The starting design is an antibody Fv modelled against a largely helical face of a DUF2267 domain-containing protein from Myxococcota.

Target: MATLVEQIGKDPVRPQVIADCVDLIDAQVKQKGFMIKSAYAMIKGIKKKFIPEVVDTLLDDWLGKIQPHYDKWAATSISPPASSFSDYVIARSDDVAEDLLSVTDARAEKTSHTTAKKMYGRMRAGAKKDVIEAMPELSKMIERHLAAIPKSAAQ

Starting design: VH: QVQLVQSGAEVKKPGASVKVSCKASGYTPPFSYINWMRQAPGQGLEWMGWILTLLGLPTYADKFQGRVTFTLDTSISTAYMELSRLRSDDTAVYYCARPVKNEDDGKEGAIWGQGTLVTVSS VL: DVVMTQSPLSLPVTLGQPASISCRSSQSFEDTDEFSFVHWYLQKPGQSPQLLIYEDSKRASGVPDRFSGSGSGTDFTLKISRVEAEDVGVYYCMQAIGIYLTFGQGTKLEIK

Predicted structure:
């Protein structure tokens, strides 16, 4: 069976997956107060490609961290499956969020920018909560892209 | 308990530059920023711009673009505002300010420095 | 350029009576991708400004509930249900529009 990276982390699907991830981030920021919205707007206004480029840089690693959860769900599902992948992941959102944050943890551990490392450490607990809150939309986005993959013989 | 302590009053001649410091004591939260404002004698508040502390990313009000520079020295928790090519109508009290969040009630507030009087006279 | 216009500029009030200050933006951002918030500040005589209301209607920490903010679009209002002597000073609205901020001219509140 093809991996998540192979199915939705490659052209021609990848650009839309990145765009959908950026939309999820935008939606989460809309729920925040003025301080976070202002910082996000400053980044987007001055470094216009920053958010898409961060998503592009991390996407393979994120899909790689989701892959074991997808494999376990598929292995416990028969046709028809007992629960959707989205329901499966939501029920395990604490663990999935930790796995996703392990990607940014590794990046923060390697950086030489001590101010950025300290700020990441201060943000991390709040970031985990935000990822858990976004889990329903994140998992549905993955399901949507997987369902939209055309059969190879017809394409 | 966070405080913002600004540098002392300055007297400058037209054409000179001034650099006002704003030192934060205590904890600085993530994604914070420092606003800079000024207030001419008998006049209202005027926003000059702000700087995002994480990335050192400044935004300047159009009126000051090209004359003002915001910088940070994170090793001493200090923000700076430098205004160049001073004119007599730059005489004002200059303020720095940052947001705060009360952890007990989740409400926001702001902390302002005490102000720095800059007098520009020939 | 966005201009914030406060009204009135001078507001004499009898102690214990209500007060209302309006602030009008020259543009509405409701139909745009830009976020917009209005904050209200009080500058008491001889002091730095202090935040009263943030994000249109939220009271800052320690601000009495006699202060309230409301509004949307281009029209924003600060209300004081019962003016007290300690409320004397200059009130400023400030609009955040994306990454830019702009102050109104100020409203001087004084006891008659």
């Amino acid at each position: 069976m093809a991996t998540l990276v192979e199915q939705i982390g490659k052209d021609p699907v990848r650009p839309q997956v990145i765009a959908d991830c950026v939309d999820l981030i935008d939606a989460q920021v809309k729920q925040k107060g003025f301080m976070i919205k202002s910082a996000y707007a400053m980044i987007k206004g001055i470094k216009k490609k920053f958010i898409p480029e961060v998503v592009d840089t991390l996407l393979d690693d994120w899909l790689g961290k989701i892959q074991p959860h997808y494999d376990k769900w598929a292995a416990t599902s028969i046709s028809p499956p007992a629960s959707s992948f989205s329901d499966y992941v939501i029920a395990r959102s604490d663990d999935v969020a930790e796995d996703l944050l392990s990607v940014t943890d590794a990046r923060a551990e390697k950086t030489s920018h001590t101010t950025a490392k300290k700020m990441y450490g201060r943000m991390r607990a709040g970031a985990k909560k935000d990822v858990i809150e976004a889990m329903p939309e994140l998992s549905k986005m993955i399901e949507r892209h997987l369902a939209a993959i055309p059969k190879s013989a017809a394409q | 308990q966070v405080q913002l302590v600004q540098s002392g009053a300055e007297v400058k001649k037209p054409g000179a530059s001034v650099k006002v410091s704003c030192k934060a004591s205590g904890y600085t939260p993530p994604f914070s920023y420092i606003n800079w404002m000024r207030q001419a004698p008998g006049q209202g508040l005027e926003w000059m711009g702000w700087i995002l502390t994480l990335l050192g990313l400044p935004t300047y009000a159009d009126k000051f673009q090209g004359r003002v520079t915001f910088t940070l020295d994170t090793s001493i928790s200090t923000a700076y505002m430098e205004l160049s090519r001073l004119r007599s109508d730059d005489t004002a009290v200059y303020y720095c300010a940052r947001p705060v969040k009360n952890e007990d009630d989740g409400k926001e507030g702001a902390i302002w420095g005490q102000g720095t009087l800059v007098t520009v006279s020939s | 350029d966005v201009v914030m216009t406060q009204s009135p500029l001078s507001l004499p009030v009898t102690l214990g009576q209500p007060a209302s200050i309006s602030c009008r933006s020259s543009q509405s951002f409701e139909d745009t991708d830009e976020f917009s918030f209005v904050h209200w500040y009080l500058q008491k005589p001889g002091q730095s400004p202090q935040l009263l209301i943030y994000e249109d209607s939220k009271r800052a920490s320690g601000v009495p509930d006699r202060f309230s903010g409301s509004g949307s679009g281009t029209d924003f209002t600060l209300k004081i249900s019962r003016v007290e002597a300690e409320d004397v000073g200059v009130y400023y609205c400030m609009q955040a529009i994306g990454i830019y901020l702009t102050f109104g001219q100020g409203t001087k509140l004084e006891i008659k």

Numbering is sequential along each chain, with no antibody scheme applied. All structures and binding changes are a model's predictions for each variant, not measurements.

Heavy-chain CDR-H2 covers target A39, M42, I43 and I46, while CDR-H1 reaches from target M35 to R122 and M123. The light chain surrounds target F34, and light-chain E55 hydrogen-bonds to that residue's backbone.

## Heavy-chain P29S

Heavy-chain P29, in CDR-H1, only grazes target M119. Serine is predicted to be neutral, and the baseline stays. It makes no lasting contact, and there is probably little to lose here.

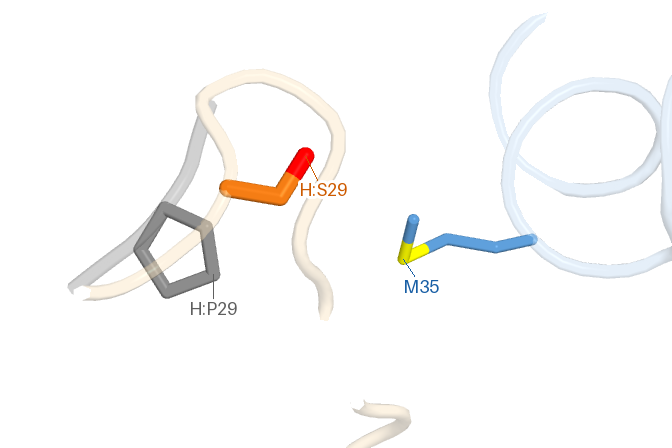
Heavy-chain P29S with target M35, showing the old side chain in gray, the new one in orange and the target in blue. Throughout, dashed lines are the polar contacts of just the one model drawn; the description keeps to bonds found in a majority of the models.

## Heavy-chain L57K

Heavy-chain L57, in CDR-H2, rests against target I43 and I46. The candidate comes out level in the prediction and is not kept. Lysine retains the I46 contact, perhaps because its hydrocarbon stem partly stands in for leucine.

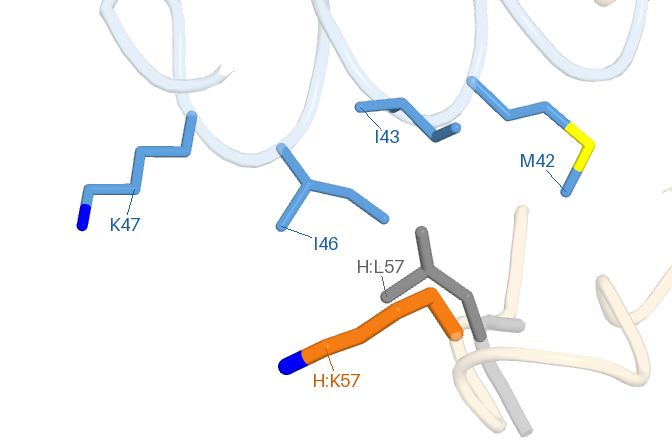
Heavy-chain L57K with target M42, I43, I46 and K47.

## Heavy-chain W50I

Heavy-chain W50, in CDR-H2, spans target F34, S38 and M42. With isoleucine, the design is predicted to bind far worse. No reliable complex emerges, but the smaller side chain plausibly cannot cover the same stretch of helix.

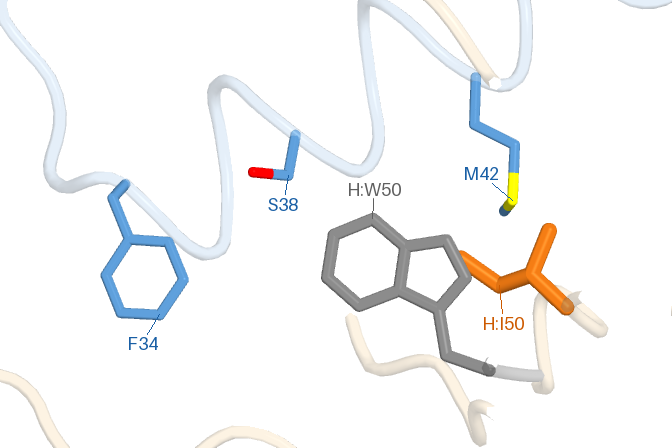
Heavy-chain W50I with target F34, S38 and M42.

## Heavy-chain P30T + L57N, light-chain I99L

Heavy-chain P30 meets target R122 and M123, heavy-chain L57 meets I43 and I46, and light-chain I99 meets A41 and M42. The candidate comes out far behind in the prediction. Its placement is uncertain, so contacts cannot explain the loss or single out a mutation.

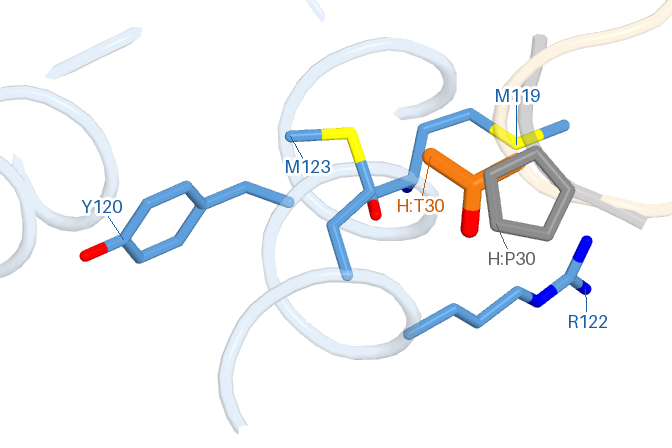
Heavy-chain P30T, overlaid on the baseline pose, with target M119, Y120, R122 and M123.

## Heavy-chain W50L

Leucine replaces the heavy-chain tryptophan lying across target F34, S38 and M42. This is expected to hurt greatly, and the model finds no dependable arrangement. Together with the isoleucine result, this suggests that the position needs the broad ring as well as hydrophobicity.

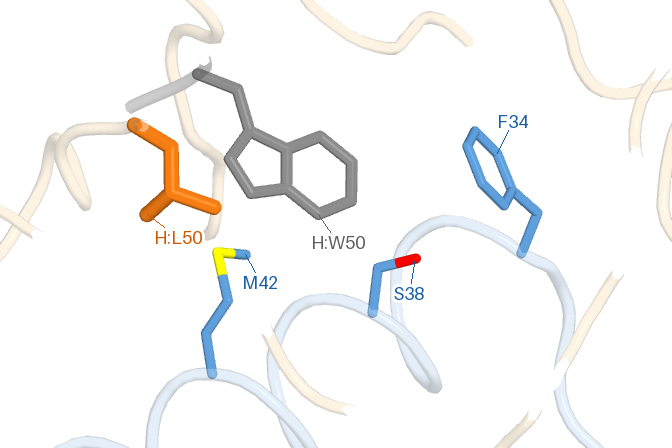
Heavy-chain W50L with target F34, S38 and M42.

## Heavy-chain A110V

Heavy-chain A110, in CDR-H3, has no consistent contact with the target. Valine is predicted to be beneficial, and this candidate becomes the baseline.

The larger side chain reaches target F34. Nearby, heavy-chain E108 now meets target G33 and hydrogen-bonds to the backbone of F34 and M35, although heavy-chain L57 loses target I43. Valine probably fills a gap and settles the loop so that glutamate can engage the start of the helix, where exposed backbone amides suit a negative charge.

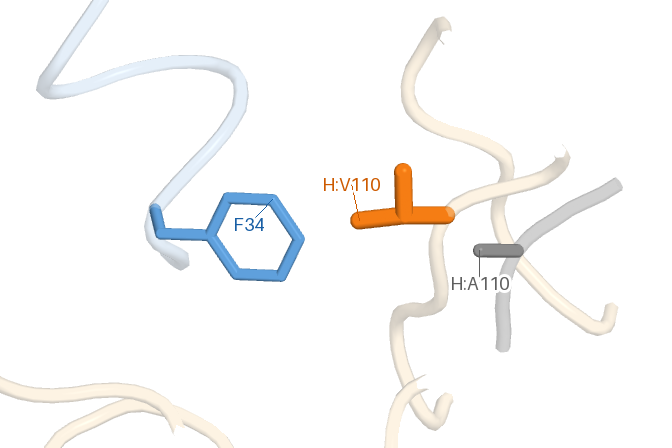
Heavy-chain A110V with target F34.

## Heavy-chain E108F, light-chain E55Y + I99M

Both glutamates hydrogen-bond to the target backbone around F34, and light-chain E55 also forms a salt bridge with target K37. Light-chain I99 contacts target M42. The candidate is predicted to bind far worse and has no trustworthy placement. Losing both carboxylates is a likely cause, though no mutation is isolated.

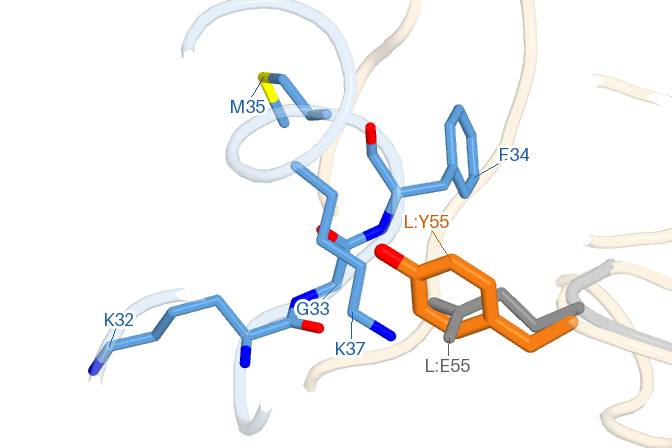
Light-chain E55Y, overlaid on the baseline pose, with target K32, G33, F34, M35 and K37.

## Heavy-chain T53P + P58T, light-chain V38L

In CDR-H2, heavy-chain T53 has no regular target partner and P58 just brushes target I46. Light-chain V38, in CDR-L1, makes no sustained contact. The combination comes out ahead in the prediction, and all three mutations join the baseline.

The new residues contribute little contact: heavy-chain P53 grazes target M119, heavy-chain T58 grazes M42 and I46, and light-chain L38 stays out of the interface. However, heavy-chain L55 gains target F50, and heavy-chain L57 gains M42 and I43. Moving a proline may reshape CDR-H2 and seat its leucines better, but the credit belongs to the set.

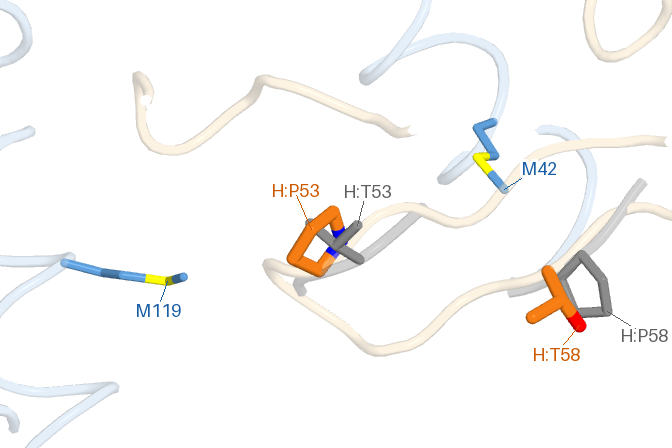
Heavy-chain T53P + P58T with target M42 and M119.

## Heavy-chain L55W + E108N, light-chain F37K

Heavy-chain L55 lies against target I43 and F50, heavy-chain E108 bonds to the backbone of target F34 and M35, and light-chain F37 contacts target F34 and K37. Together, the mutations are expected to hurt.

Tryptophan keeps only I43, asparagine touches F34 without the hydrogen bonds, and lysine makes no stable contact. New contacts with target M42, T115 and R122 appear elsewhere, but apparently do not offset these and other losses along the helix.

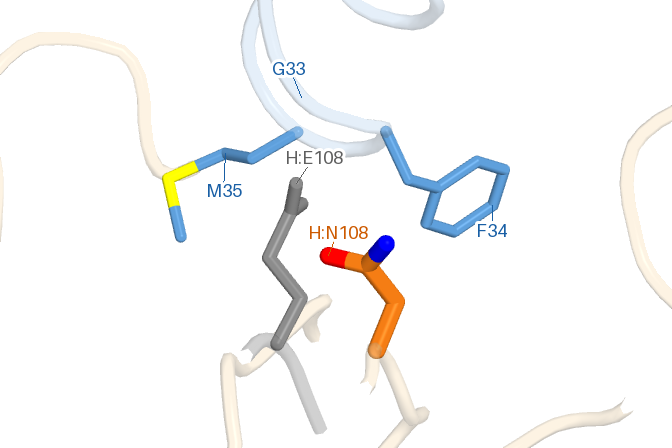
Heavy-chain E108N with target G33, F34 and M35.

## Heavy-chain Y27A + L54K, light-chain F35L

Heavy-chain Y27 leans on target R122, heavy-chain L54 skims M119 and M123, and light-chain F35 covers target V29, K30 and K37. The candidate is predicted to bind worse.

Alanine loses R122, while lysine reaches M119 but brings its positive charge near that arginine. Leucine trades target V29 for Y40, and CDR-H2 loses contacts with target I43 and F50. Charge repulsion and looser packing may both contribute.

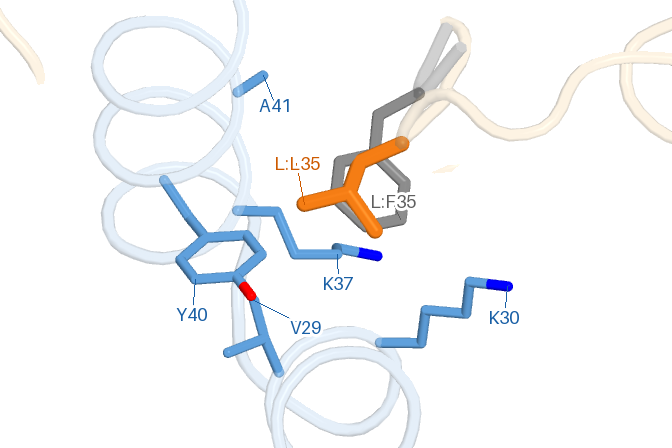
Light-chain F35L with target V29, K30, K37, Y40 and A41.

## Heavy-chain T58A

Heavy-chain T58 sits at the fringe of target M42 and I46. Alanine is expected to make no real difference, so threonine stays. The same faint contacts remain, suggesting that the hydroxyl matters little.

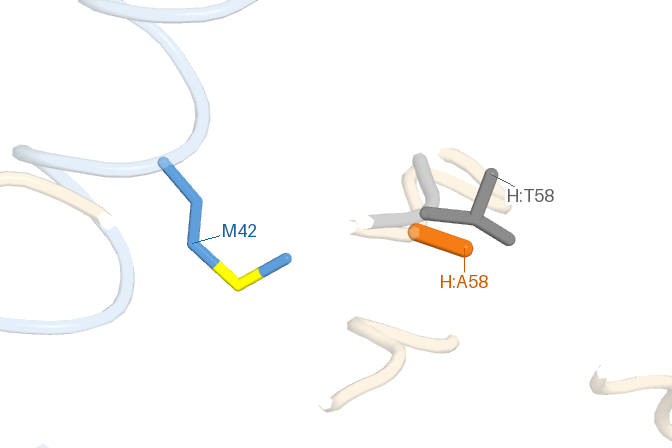
Heavy-chain T58A with target M42.

## Heavy-chain L52T + T59L + E108W

Heavy-chain L52 nestles among target A39, M42 and I43, heavy-chain T59 lightly meets M42 and I46, and heavy-chain E108 bonds to the start of the helix. The prediction puts this candidate far behind, without a well-defined complex. Losing a central leucine and the glutamate's hydrogen bonds could each be costly, but their effects cannot be separated.

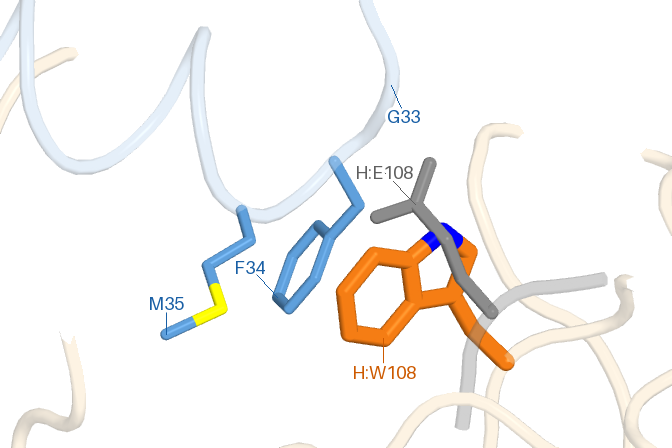
Heavy-chain E108W with target G33, F34 and M35.

## Heavy-chain P30A + P99A, light-chain T32I

Heavy-chain P30 contacts target M123, heavy-chain P99 contacts F34 and M35, and light-chain T32 has no persistent partner. The set is predicted to be neutral and is not carried forward. Heavy-chain A30 touches target M119 and M123, heavy-chain A99 keeps M35, and light-chain I32 remains unengaged. Small nonpolar side chains seem adequate in place of these prolines.

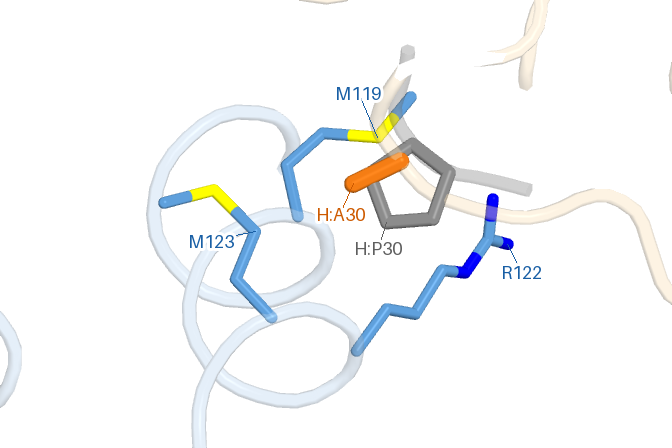
Heavy-chain P30A with target M119, R122 and M123.

## Heavy-chain P30L + E108F, light-chain G98W

Heavy-chain P30 sits against target M123, heavy-chain E108 bonds to the F34 and M35 backbone, and light-chain G98 brushes target A41. The combination is predicted to be strongly deleterious.

All three replacements find the target: leucine at M119 and M123, phenylalanine at G33 through M35, and tryptophan at K44 and G45. Yet the glutamate's hydrogen bonds vanish, heavy-chain V110 loses target F34, and heavy-chain P29 loses M35. Added bulk seems a poor substitute for that fit.

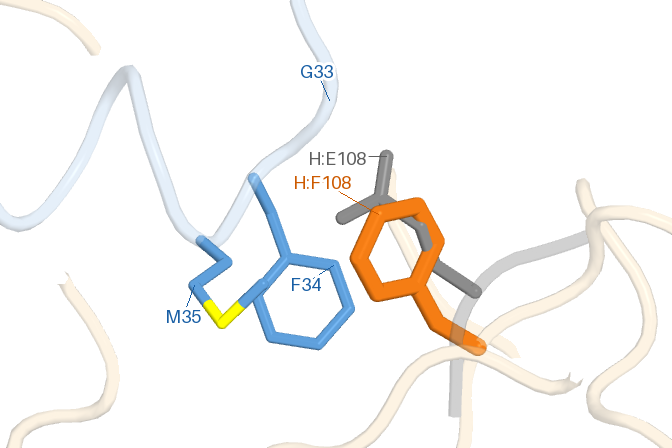
Heavy-chain E108F with target G33, F34 and M35.

## Heavy-chain Y27N

Heavy-chain Y27, in CDR-H1, lies against target R122. With asparagine, the design is predicted to bind about as well, and the baseline is unchanged. The contact disappears, which suggests that it contributes little.

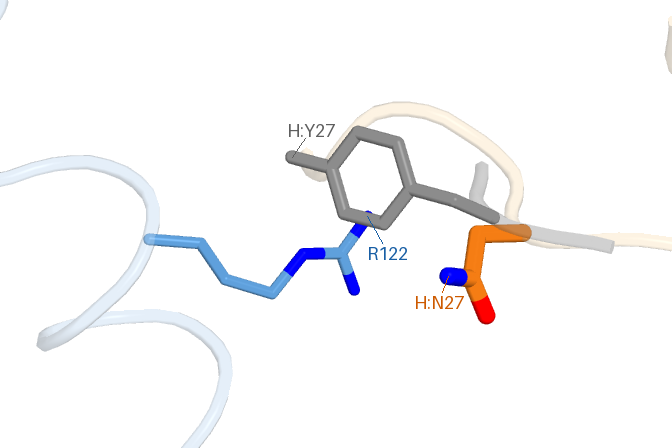
Heavy-chain Y27N with target R122.

## The resulting design

The best design carries heavy-chain T53P + P58T + A110V and light-chain V38L. It is predicted to bind far better than the start, with moderate confidence in the modelled interface.

Final design: VH: QVQLVQSGAEVKKPGASVKVSCKASGYTPPFSYINWMRQAPGQGLEWMGWILPLLGLTTYADKFQGRVTFTLDTSISTAYMELSRLRSDDTAVYYCARPVKNEDDGKEGVIWGQGTLVTVSS VL: DVVMTQSPLSLPVTLGQPASISCRSSQSFEDTDEFSFLHWYLQKPGQSPQLLIYEDSKRASGVPDRFSGSGSGTDFTLKISRVEAEDVGVYYCMQAIGIYLTFGQGTKLEIK

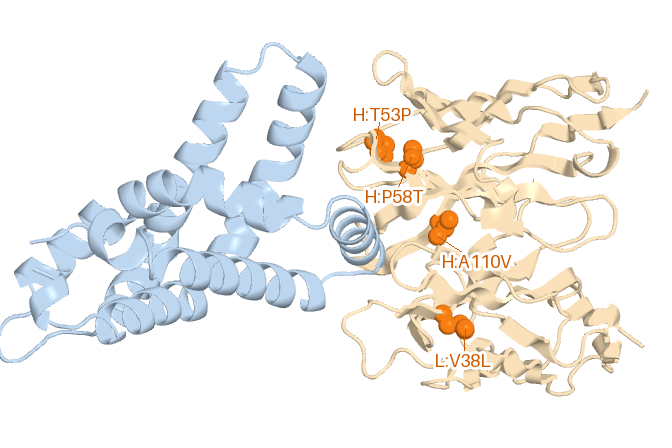
The final complex, with the target in pale blue, the binder in pale orange and side chains that differ from the start as orange spheres.

The predictions favor a binder that encloses target F34, using heavy-chain V110 and light-chain F37, H39 and Y54, and that offers carboxylates to the adjacent backbone through heavy-chain E108 and light-chain E55. Further along, they favor the broad ring of heavy-chain W50 over target S38 and M42, with heavy-chain L52, L55 and L57 covering the hydrophobic surface around target I43. Heavy-chain positions 27, 29, 57 and 58 each tolerate the single substitution tried.

The clearest change to avoid is an aliphatic replacement for heavy-chain W50. Every candidate that replaces heavy-chain E108 also falls behind in the prediction, though always alongside other mutations. More tentatively, the predictions favor keeping positive charge away from target K37 and R122.